# Designing a minibinder against flagellar assembly factor FliW

The target, FliW from Myxococcota: MIRIKSTRFGDVEVADEAVIEFDQGVFGFPREKEFVLLEHPDSDDFGYLQSTRTSWLAFPVMDATLLAPAYPVPSPSVIAEAAGLGDEELAMLLILIADAQGSIEVNLLAPLVIDLKTRRGAQVMLDPTRYSARFPLRKGSSSEAAHG

The starting binder, 93 residues long: HEYIVRGFDSGEEVRVPDDLRPAAQVIEAVYRRFERVRGVSPEQWLAHFVQLLGVQLARRGLPFDEEVLELVRRLFSGEMRELLREKRDAILN

Predicted starting complex, target first:
Amino acid sequence: MIRIKSTRFGDVEVADEAVIEFDQGVFGFPREKEFVLLEHPDSDDFGYLQSTRTSWLAFPVMDATLLAPAYPVPSPSVIAEAAGLGDEELAMLLILIADAQGSIEVNLLAPLVIDLKTRRGAQVMLDPTRYSARFPLRKGSSSEAAHG
Amino acid sequence: HEYIVRGFDSGEEVRVPDDLRPAAQVIEAVYRRFERVRGVSPEQWLAHFVQLLGVQLARRGLPFDEEVLELVRRLFSGEMRELLREKRDAILN
């Protein structure tokens, strides 16, 4: 068990194996190399990628598969291979930007891919002519907007 | 010579060396697209801004180094400028 500090969640204890290693960090934060995925209190579809070192640094995230099939993202295994990750138990997460007005935008351009078995992750840039870094979703969250 | 940008909060002129002009243009573009985000903490706003700036700089093959971060600080004023100073280590170090 390790204890982390979060300005959003306070003191949180997590299993050692809950830590995800981002060897290259994330865009804008290349030296932030350890995160944990914390669940959103109101929904299983959303979470927070919380830095273990930097208490104020967390990103709201959603599972990329919630946008399929309306917005198919590349296969997680293809992106994981490009990032030097394994290709078995994979998750693909999208960083969200939400405001007090209920607007939500997602970063489709630079998804997070996590190898859940090795607990290694990477943020990978996709084709900017096809994917927007600020793709608008509708008010009412992505769980209501599943467009299957 | 010099590329002049208006500070985001103050409107003051910020003089930008020519070699930083491409980065300054990206910073402005990210700010304009992000300035309408309201109702999040200053730290969360900064995290999103820096993350998107990192993505857009990388997309264009531009470095996100100390000179660029200092330019960002000069373009903000007040609370955000101070926050950038306080959080510098998480961004670069």
């Amino acid at each position: 068990m390790i204890r982390i500090k979060s300005t959003r969640f306070g003191d949180v204890e997590v299993a050692d194996e809950a830590v995800i290693e981002f060897d290259q960090g994330v865009f804008g934060f290349p030296r932030e190399k350890e995160f944990v995925l914390l669940e959103h209190p109101d929904s299983d579809d959303f979470g927070y990628l919380q830095s273990t070192r930097t208490s104020w640094l967390a990103f709201p995230v959603m599972d990329a598969t919630l946008l399929a099939p309306a917005y198919p993202v590349p296969s997680p295994s293809v992106i994981a291979e490009a990032a030097g990750l394994g290709d078995e138990e994979l998750a693909m997460l999208l960083i969200l930007i939400a405001d007090a007005q209920g607007s939500i935008e997602v970063n489709l351009l630079a998804p997070l891919v996590i190898d859940l078995k090795t607990r290694r992750g990477a943020q990978v840039m996709l084709d900017p002519t096809r994917y927007s870094a600020r793709f608008p979703l509708r008010k009412g969250s992505s769980s209501e907007a599943a467009h299957g | 010579h010099e590329y002049i940008v208006r500070g985001f909060d103050s409107g003051e002129e910020v003089r930008v060396p020519d070699d930083l002009r491409p980065a300054a243009q990206v910073i402005e573009a990210v700010y304009r697209r992000f300035e309408r985000v309201r109702g999040v903490s200053p730290e969360q706003w900064l995290a999103h801004f820096v993350q998107l700036l990192g993505v857009q700089l990388a997309r264009r093959g531009l470095p996100f180094d100390e000179e660029v971060l200092e330019l960002v600080r000069r373009l903000f004023s007040g609370e955000m400028r101070e926050l950038l100073r306080e959080k510098r280590d998480a961004i670069l170090n």

The site on FliW is largely hydrophobic. Its loops supply F27, F29, W56, L109 and M125, and its strands supply F59, I95 and I97 along with the polar Q123. The charged R31 and R134 lie in loops. The binder meets this surface mainly through helix 2, with help from helices 1 and 4.

Every structure and outcome here reflects a computed view of the interface, not a laboratory measurement. Each candidate makes substitutions in the template, the best binder so far, which at first is the starting sequence.

## 1. R59->A/I91->L

What follows from shortening R59 in helix 2 and reshaping I91 in helix 4?

The candidate ranks level with the template, which stays. Alanine keeps the arginine's contact with target M125 but loses P128, while leucine rests against target F29 as isoleucine does. The long arginine appears dispensable.

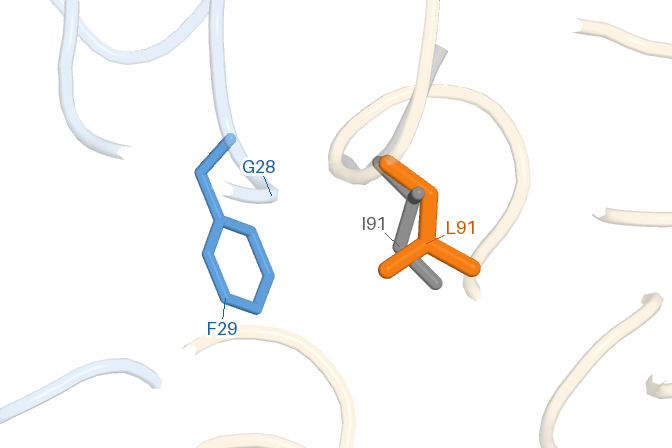
I91->L beside target G28 and F29, with the old side chain gray, the new one orange and target residues blue. Each close-up shows one of several predicted models, with close polar atoms joined by dashes; the discussion ignores those that don't recur across predictions.

## 2. R38->T/K87->E

How does the binder fare when loop residue R38 and helix 4 residue K87 give up their positive charges?

It scores far below the template and is dropped. R38 only grazes target D99, whereas T38 forms a backbone-to-backbone hydrogen bond with target A100. E87 keeps the lysine's packing against target W56 and adds a hydrogen bond to it. These contacts do not explain the loss. The shift toward negative charge may matter, but neither substitution is tested alone.

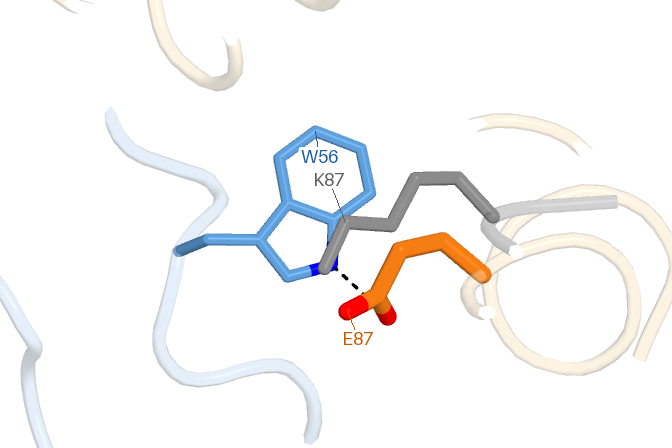
K87->E beside target W56.

## 3. A47->I/Q51->V

What do two branched hydrophobic residues do in helix 2?

The pair ranks far worse, so the template stands. I47 extends the alanine's contact with target F59 to F29, W56 and L57. V51 touches target F29 and F59 but lacks the glutamine's hydrogen bonds to the target's F27 backbone and Q123. Leaving those polar groups unpaired is a plausible cost, though crowding by I47 or the helix's dislike of beta-branched residues could contribute.

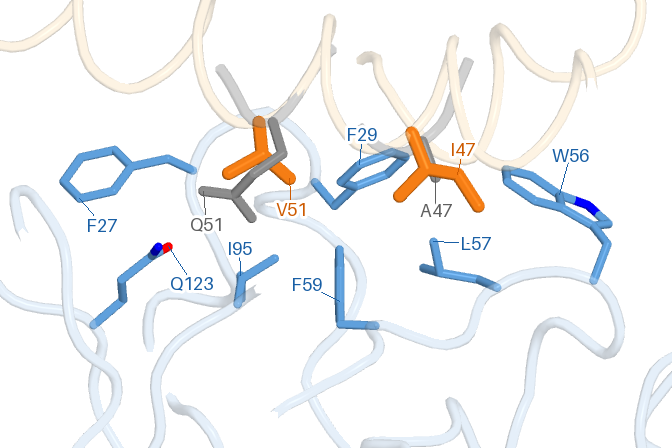
Q51->V and A47->I among target F27, F29, W56, F59 and Q123.

## 4. R59->A/N93->L

What happens with alanine at 59 and leucine at the binder's C-terminus?

The ranking hardly moves, and neither substitution is kept. This time A59 reaches both target M125 and P128, as arginine does. L93 lies against target R31, which asparagine only brushes, but this closer fit brings no evident benefit.

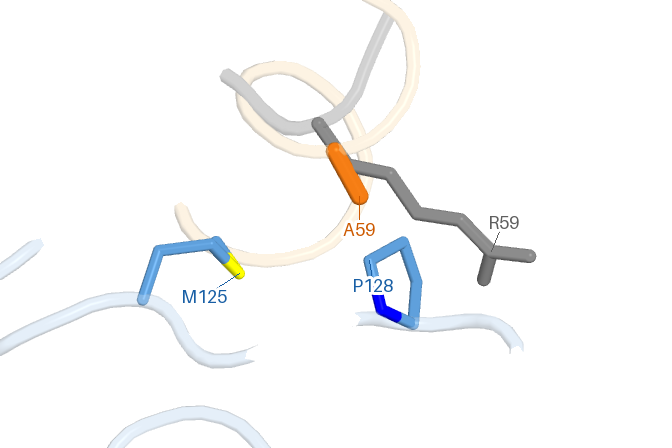
R59->A beside target M125 and P128.

## 5. K87->Q/A90->G

How does helix 4 respond to glutamine and glycine?

This candidate scores below the template and is set aside. Q87 retains the packing with target W56 and adds a hydrogen bond. Position 90 trades faint contacts with target F29, E32 and W56 for a faint one with R31. The contacts say little about the decline, although flexible glycine may destabilize the helix.

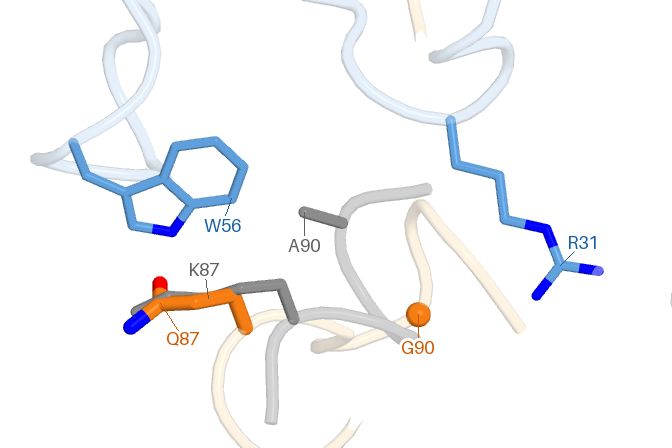
A90->G and K87->Q near target R31 and W56, with the old binder laid onto the new pose.

## 6. R33->K/N93->Q

Do conservative substitutions in helix 1 and at the terminus change the ranking?

It stays about the same, and the template remains. R33 sits near the like-charged target R134, while K33, still positive, makes a backbone hydrogen bond to it. Q93 turns a marginal contact with target R31 into packing and a backbone hydrogen bond. Such bonds may add little where water competes for them.

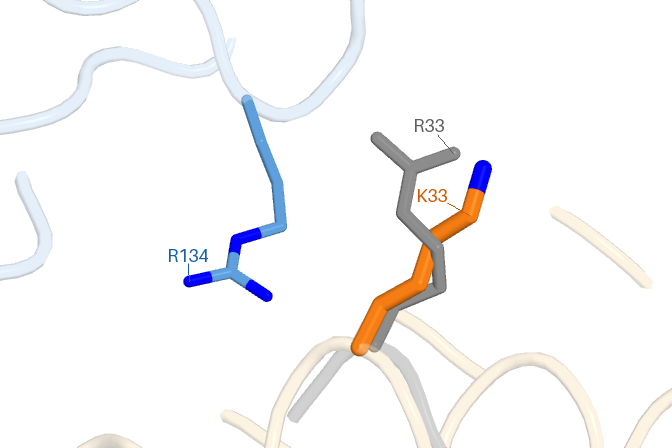
R33->K beside target R134.

## 7. V55->I/K87->L

What comes of a larger residue at 55 in helix 2 and a nonpolar one at 87?

The result is a near tie, with nothing carried forward. I55 keeps the valine's contacts with target F27, A110 and M125 but loses L109, and binder Q51 loses target I95. L87 holds target W56 and adds F29, so gains may offset losses. A positive charge at 87 seems unnecessary.

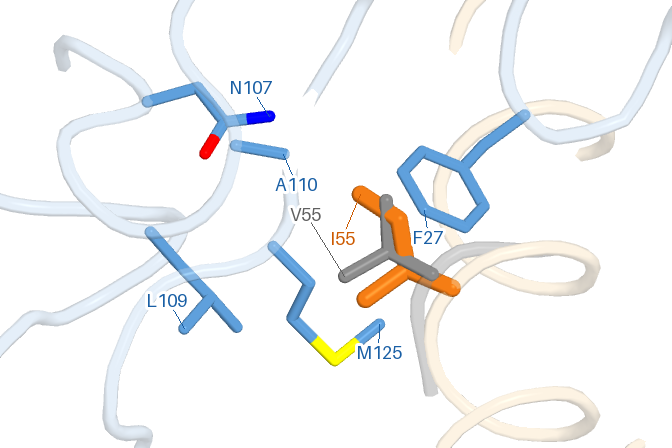
V55->I among target F27, L109, A110 and M125.

## 8. R59->Y/L92->M

Where does a candidate land with tyrosine in helix 2 and methionine in helix 4?

It ranks alongside the template and does not replace it. Tyrosine covers target M125 and P128 just as arginine does, again suggesting a tolerant position. M92 loses the leucine's backbone hydrogen bond to target R31 and only skims that residue, at no apparent net cost.

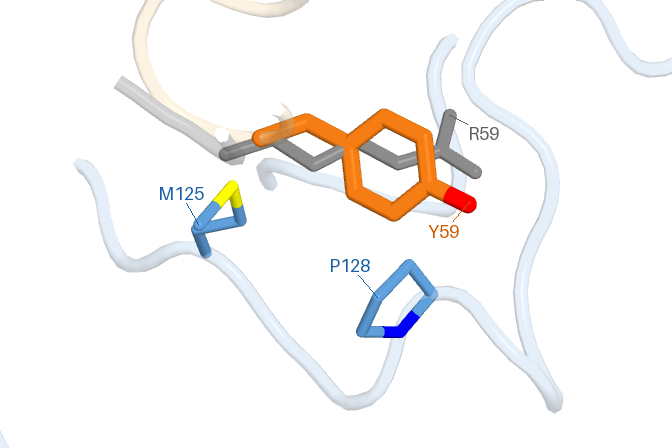
R59->Y beside target M125 and P128.

## 9. G54->V/F64->L

What if G54 in helix 2 gains a side chain while loop residue F64 shrinks?

The candidate ranks worse and is discarded. V54 presses against target F27, which glycine scarcely reaches, but L64 loses the phenylalanine's contact with target G28. Despite some gains elsewhere, binder Q51 stops packing against target F27 and I95, and binder V55 loses target A110. Valine may nudge the helix out of place, or the missing ring may be responsible.

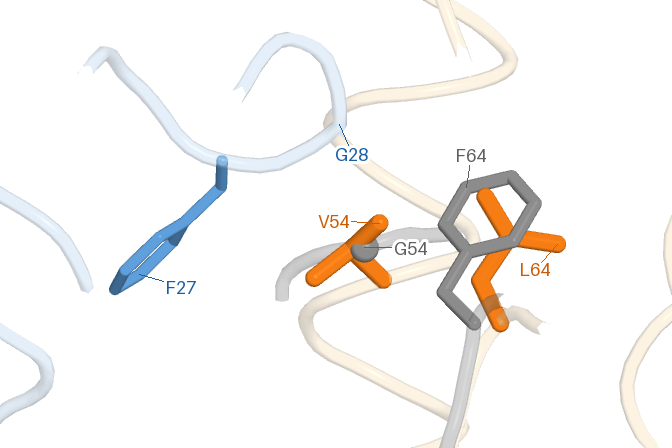
G54->V and F64->L near target F27 and G28.

## 10. V37->A/Q51->N

What is the effect of shortening both loop residue V37 and helix 2 residue Q51?

The pair scores about even with the template, which is retained. V37 lightly touches target D99, while A37 settles against A98. N51 gives up packing with target F27 and I95 but keeps F59 and the hydrogen bonds to the F27 backbone and Q123. The shorter amide appears able to fill the glutamine's polar role.

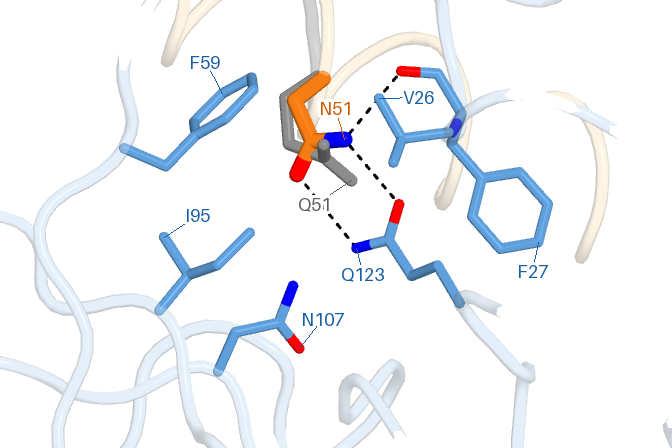
Q51->N among target F27, F59, I95 and Q123.

## 11. V37->F/Q44->I

How do an aromatic ring at 37 and an isoleucine in helix 2 fare?

Together they score below the template and are not kept. F37 spreads across target I97, A98, D99 and E105, and binder R36 gains a salt bridge with target D99. However, I44 loses the glutamine's hydrogen bond to the backbone of target A58 and merely grazes target R8. That loss may outweigh the gains, or the ring may suit its acidic neighbors poorly.

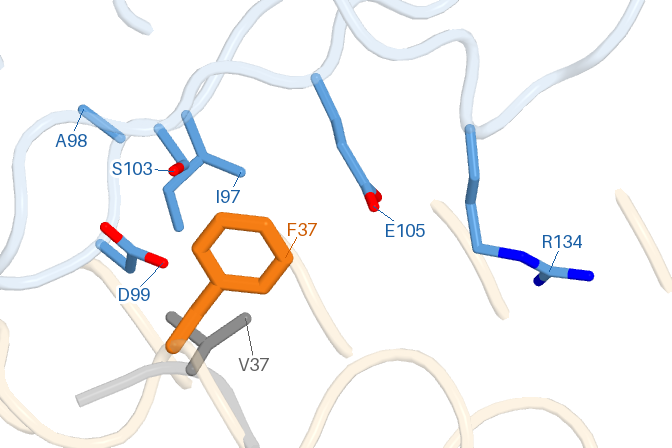
V37->F among target I97, A98, D99 and E105.

## 12. V40->L/Q51->N

What happens when asparagine at 51 is paired with leucine at loop position 40?

This candidate ranks better and becomes the template. N51 again preserves the hydrogen bonds to the target's F27 backbone and Q123, along with the F59 contact. V40 has no steady partner, and L40 just reaches target A98. The contrast with candidate 10 suggests that the loop matters, but so faint a contact hardly explains the gain, and L40 is never tried without N51.

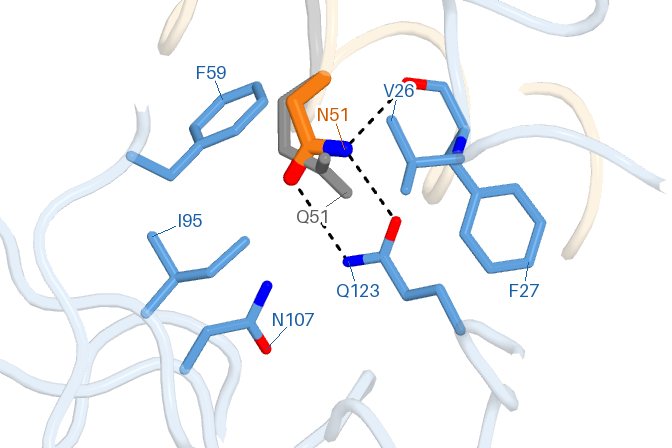
Q51->N with target V26, F27, F59 and Q123.

## 13. R33->H/V55->L

With L40 and N51 in place, what do histidine at 33 and leucine at 55 do?

The pair scores above the template, and both substitutions are carried forward. In the outgoing template, R33 makes a backbone hydrogen bond to target R134 but brings like charges together. Histidine, usually neutral, hydrogen bonds to R134 and lies against it, probably easing repulsion. L55 keeps the valine's contacts with target F27, L109 and A110 and also reaches M125. Leucine suits a helix better too, so either substitution could account for the gain.

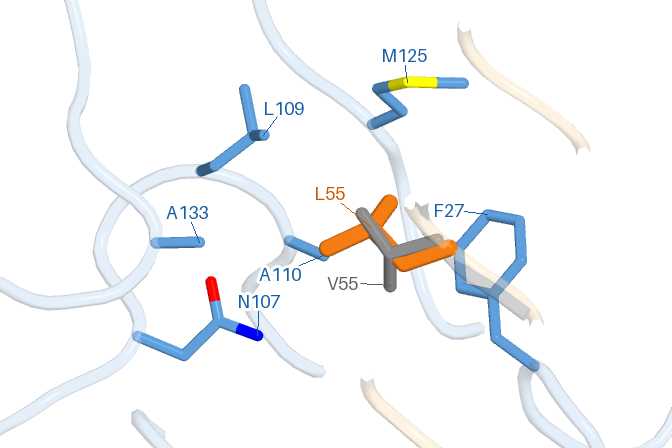
V55->L among target F27, L109, A110 and M125.

## 14. G54->A/A90->Y

How does added bulk in helices 2 and 4 affect the ranking?

It is essentially unchanged, and the template stays. A54 firms up a faint contact with target F27, and Y90 does likewise with target T54 and W56. Meanwhile, binder R38 loses the template's backbone hydrogen bond with target A100, and binder F64 loses target G28. These effects may cancel.

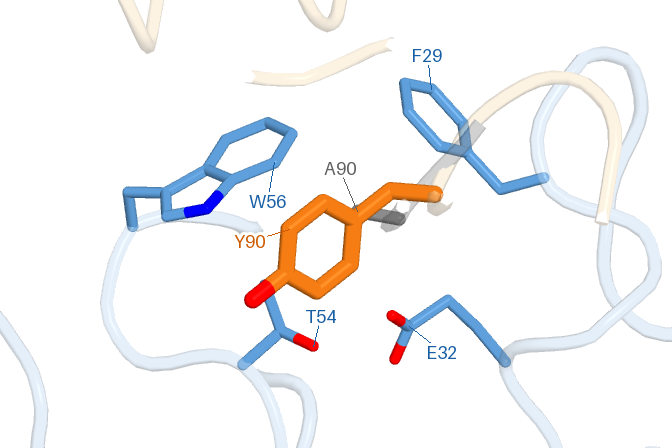
A90->Y near target F29, E32, T54 and W56.

## 15. L69->F/A90->Y

What if the same tyrosine comes with phenylalanine in helix 3?

The candidate scores on a par with the template and is not adopted. Neither residue at 69 makes steady contact with FliW. Y90 again leans on target T54 and W56, which alanine only brushes, so covering this patch appears to add little.

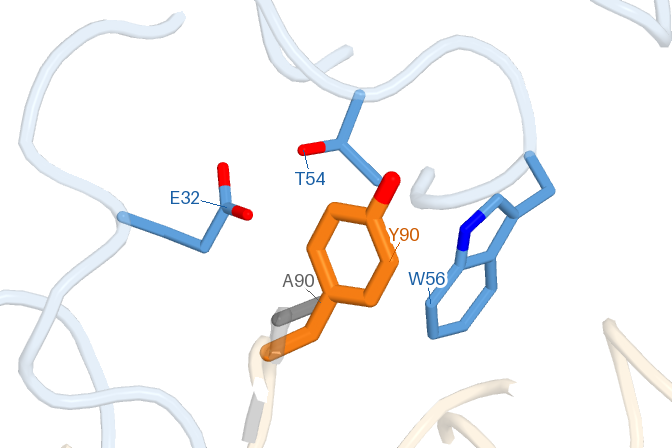
A90->Y beside target E32, T54 and W56.

## 16. G54->A/N93->Q

How does alanine at 54 fare alongside a terminal glutamine?

No clear difference in rank emerges, so the template holds. A54 again sits closer against target F27 than glycine, while binder R59 loses target M125. Q93 repeats the backbone hydrogen bond to target R31 that N93 makes in this template, so its longer side chain seems to offer nothing new.

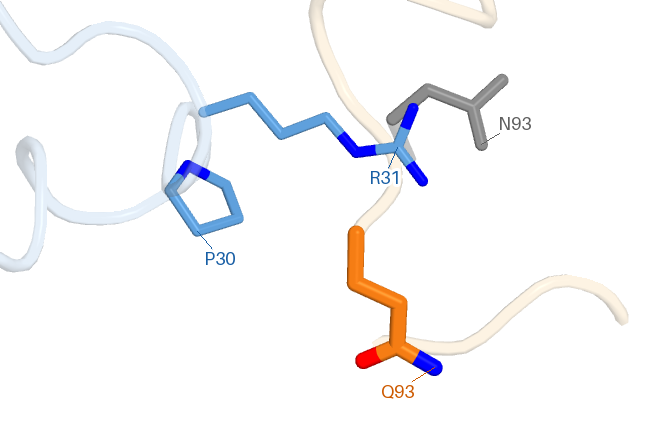
N93->Q near target P30 and R31, with the old binder laid onto the new pose.

## 17. F34->I/E43->K

What results from removing a ring in helix 1 and reversing a charge in helix 2?

The candidate ranks about equal to the template, which is kept. K43 lies against target W56 as glutamate does, suggesting that charge matters little here. I34 retains only a trace of the ring's contact with target I97, and binder H33 loses its hydrogen bond to target R134. Binder V37 gains contacts with target I97 and D99, perhaps compensating.

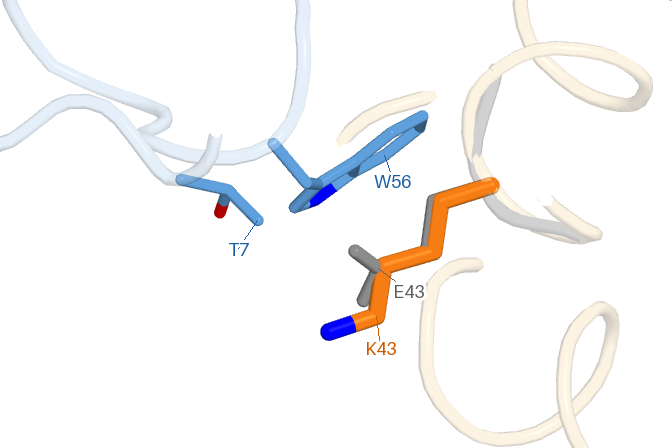
E43->K beside target T7 and W56.

## What FliW wants from a binder

The best design is candidate 13, which carries R33->H/V40->L/Q51->N/V55->L. It ranks better than the start, and its interface is predicted with confidence.

Its sequence: HEYIVRGFDSGEEVRVPDDLRPAAQVIEAVYRHFERVRGLSPEQWLAHFVNLLGLQLARRGLPFDEEVLELVRRLFSGEMRELLREKRDAILN

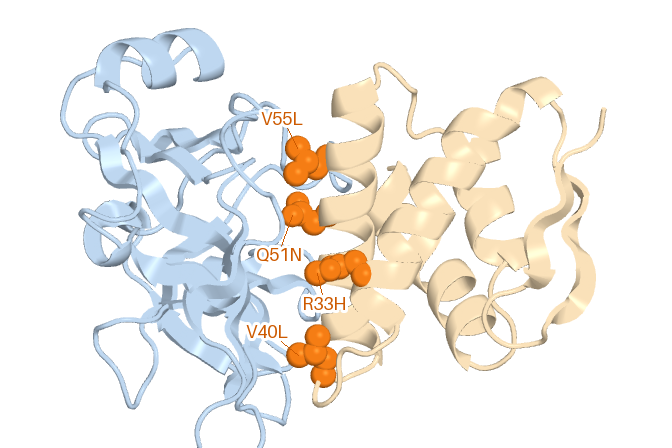
The final complex, with the target pale blue, the binder pale orange and side chains that differ from the start as orange spheres.

The predictions favor a largely hydrophobic face on helix 2 with an amide at its center. Binder A47, H48, V50 and A58 cover the target's F59, P60, I97, F29 and F27. At 51, asparagine or glutamine bonds to the target's F27 backbone and Q123. Position 55 suits an aliphatic residue, with leucine reaching target F27, L109, A110 and M125 in the best design. That design also has histidine facing target R134 and leucine at 40, though each arrives as half of a pair.

Around this core, binder F34, K87 and I91 meet target I97, W56 and F29, respectively, and backbone hydrogen bonds reach target A100 and R31. Binder positions 43, 59, 92 and 93 appear tolerant, and extra contacts at 90 and 93 bring no predicted advantage.

The predictions disfavor removing the amide at 51 while enlarging 47, and combining threonine at 38 with glutamate at 87. Smaller penalties accompany valine at 54 with loss of the F64 ring, glycine at 90 with glutamine at 87, and phenylalanine at 37 with loss of the Q44 amide. Overall, they favor keeping the central hydrogen bonds and fitting hydrophobic side chains around them over simply adding contact.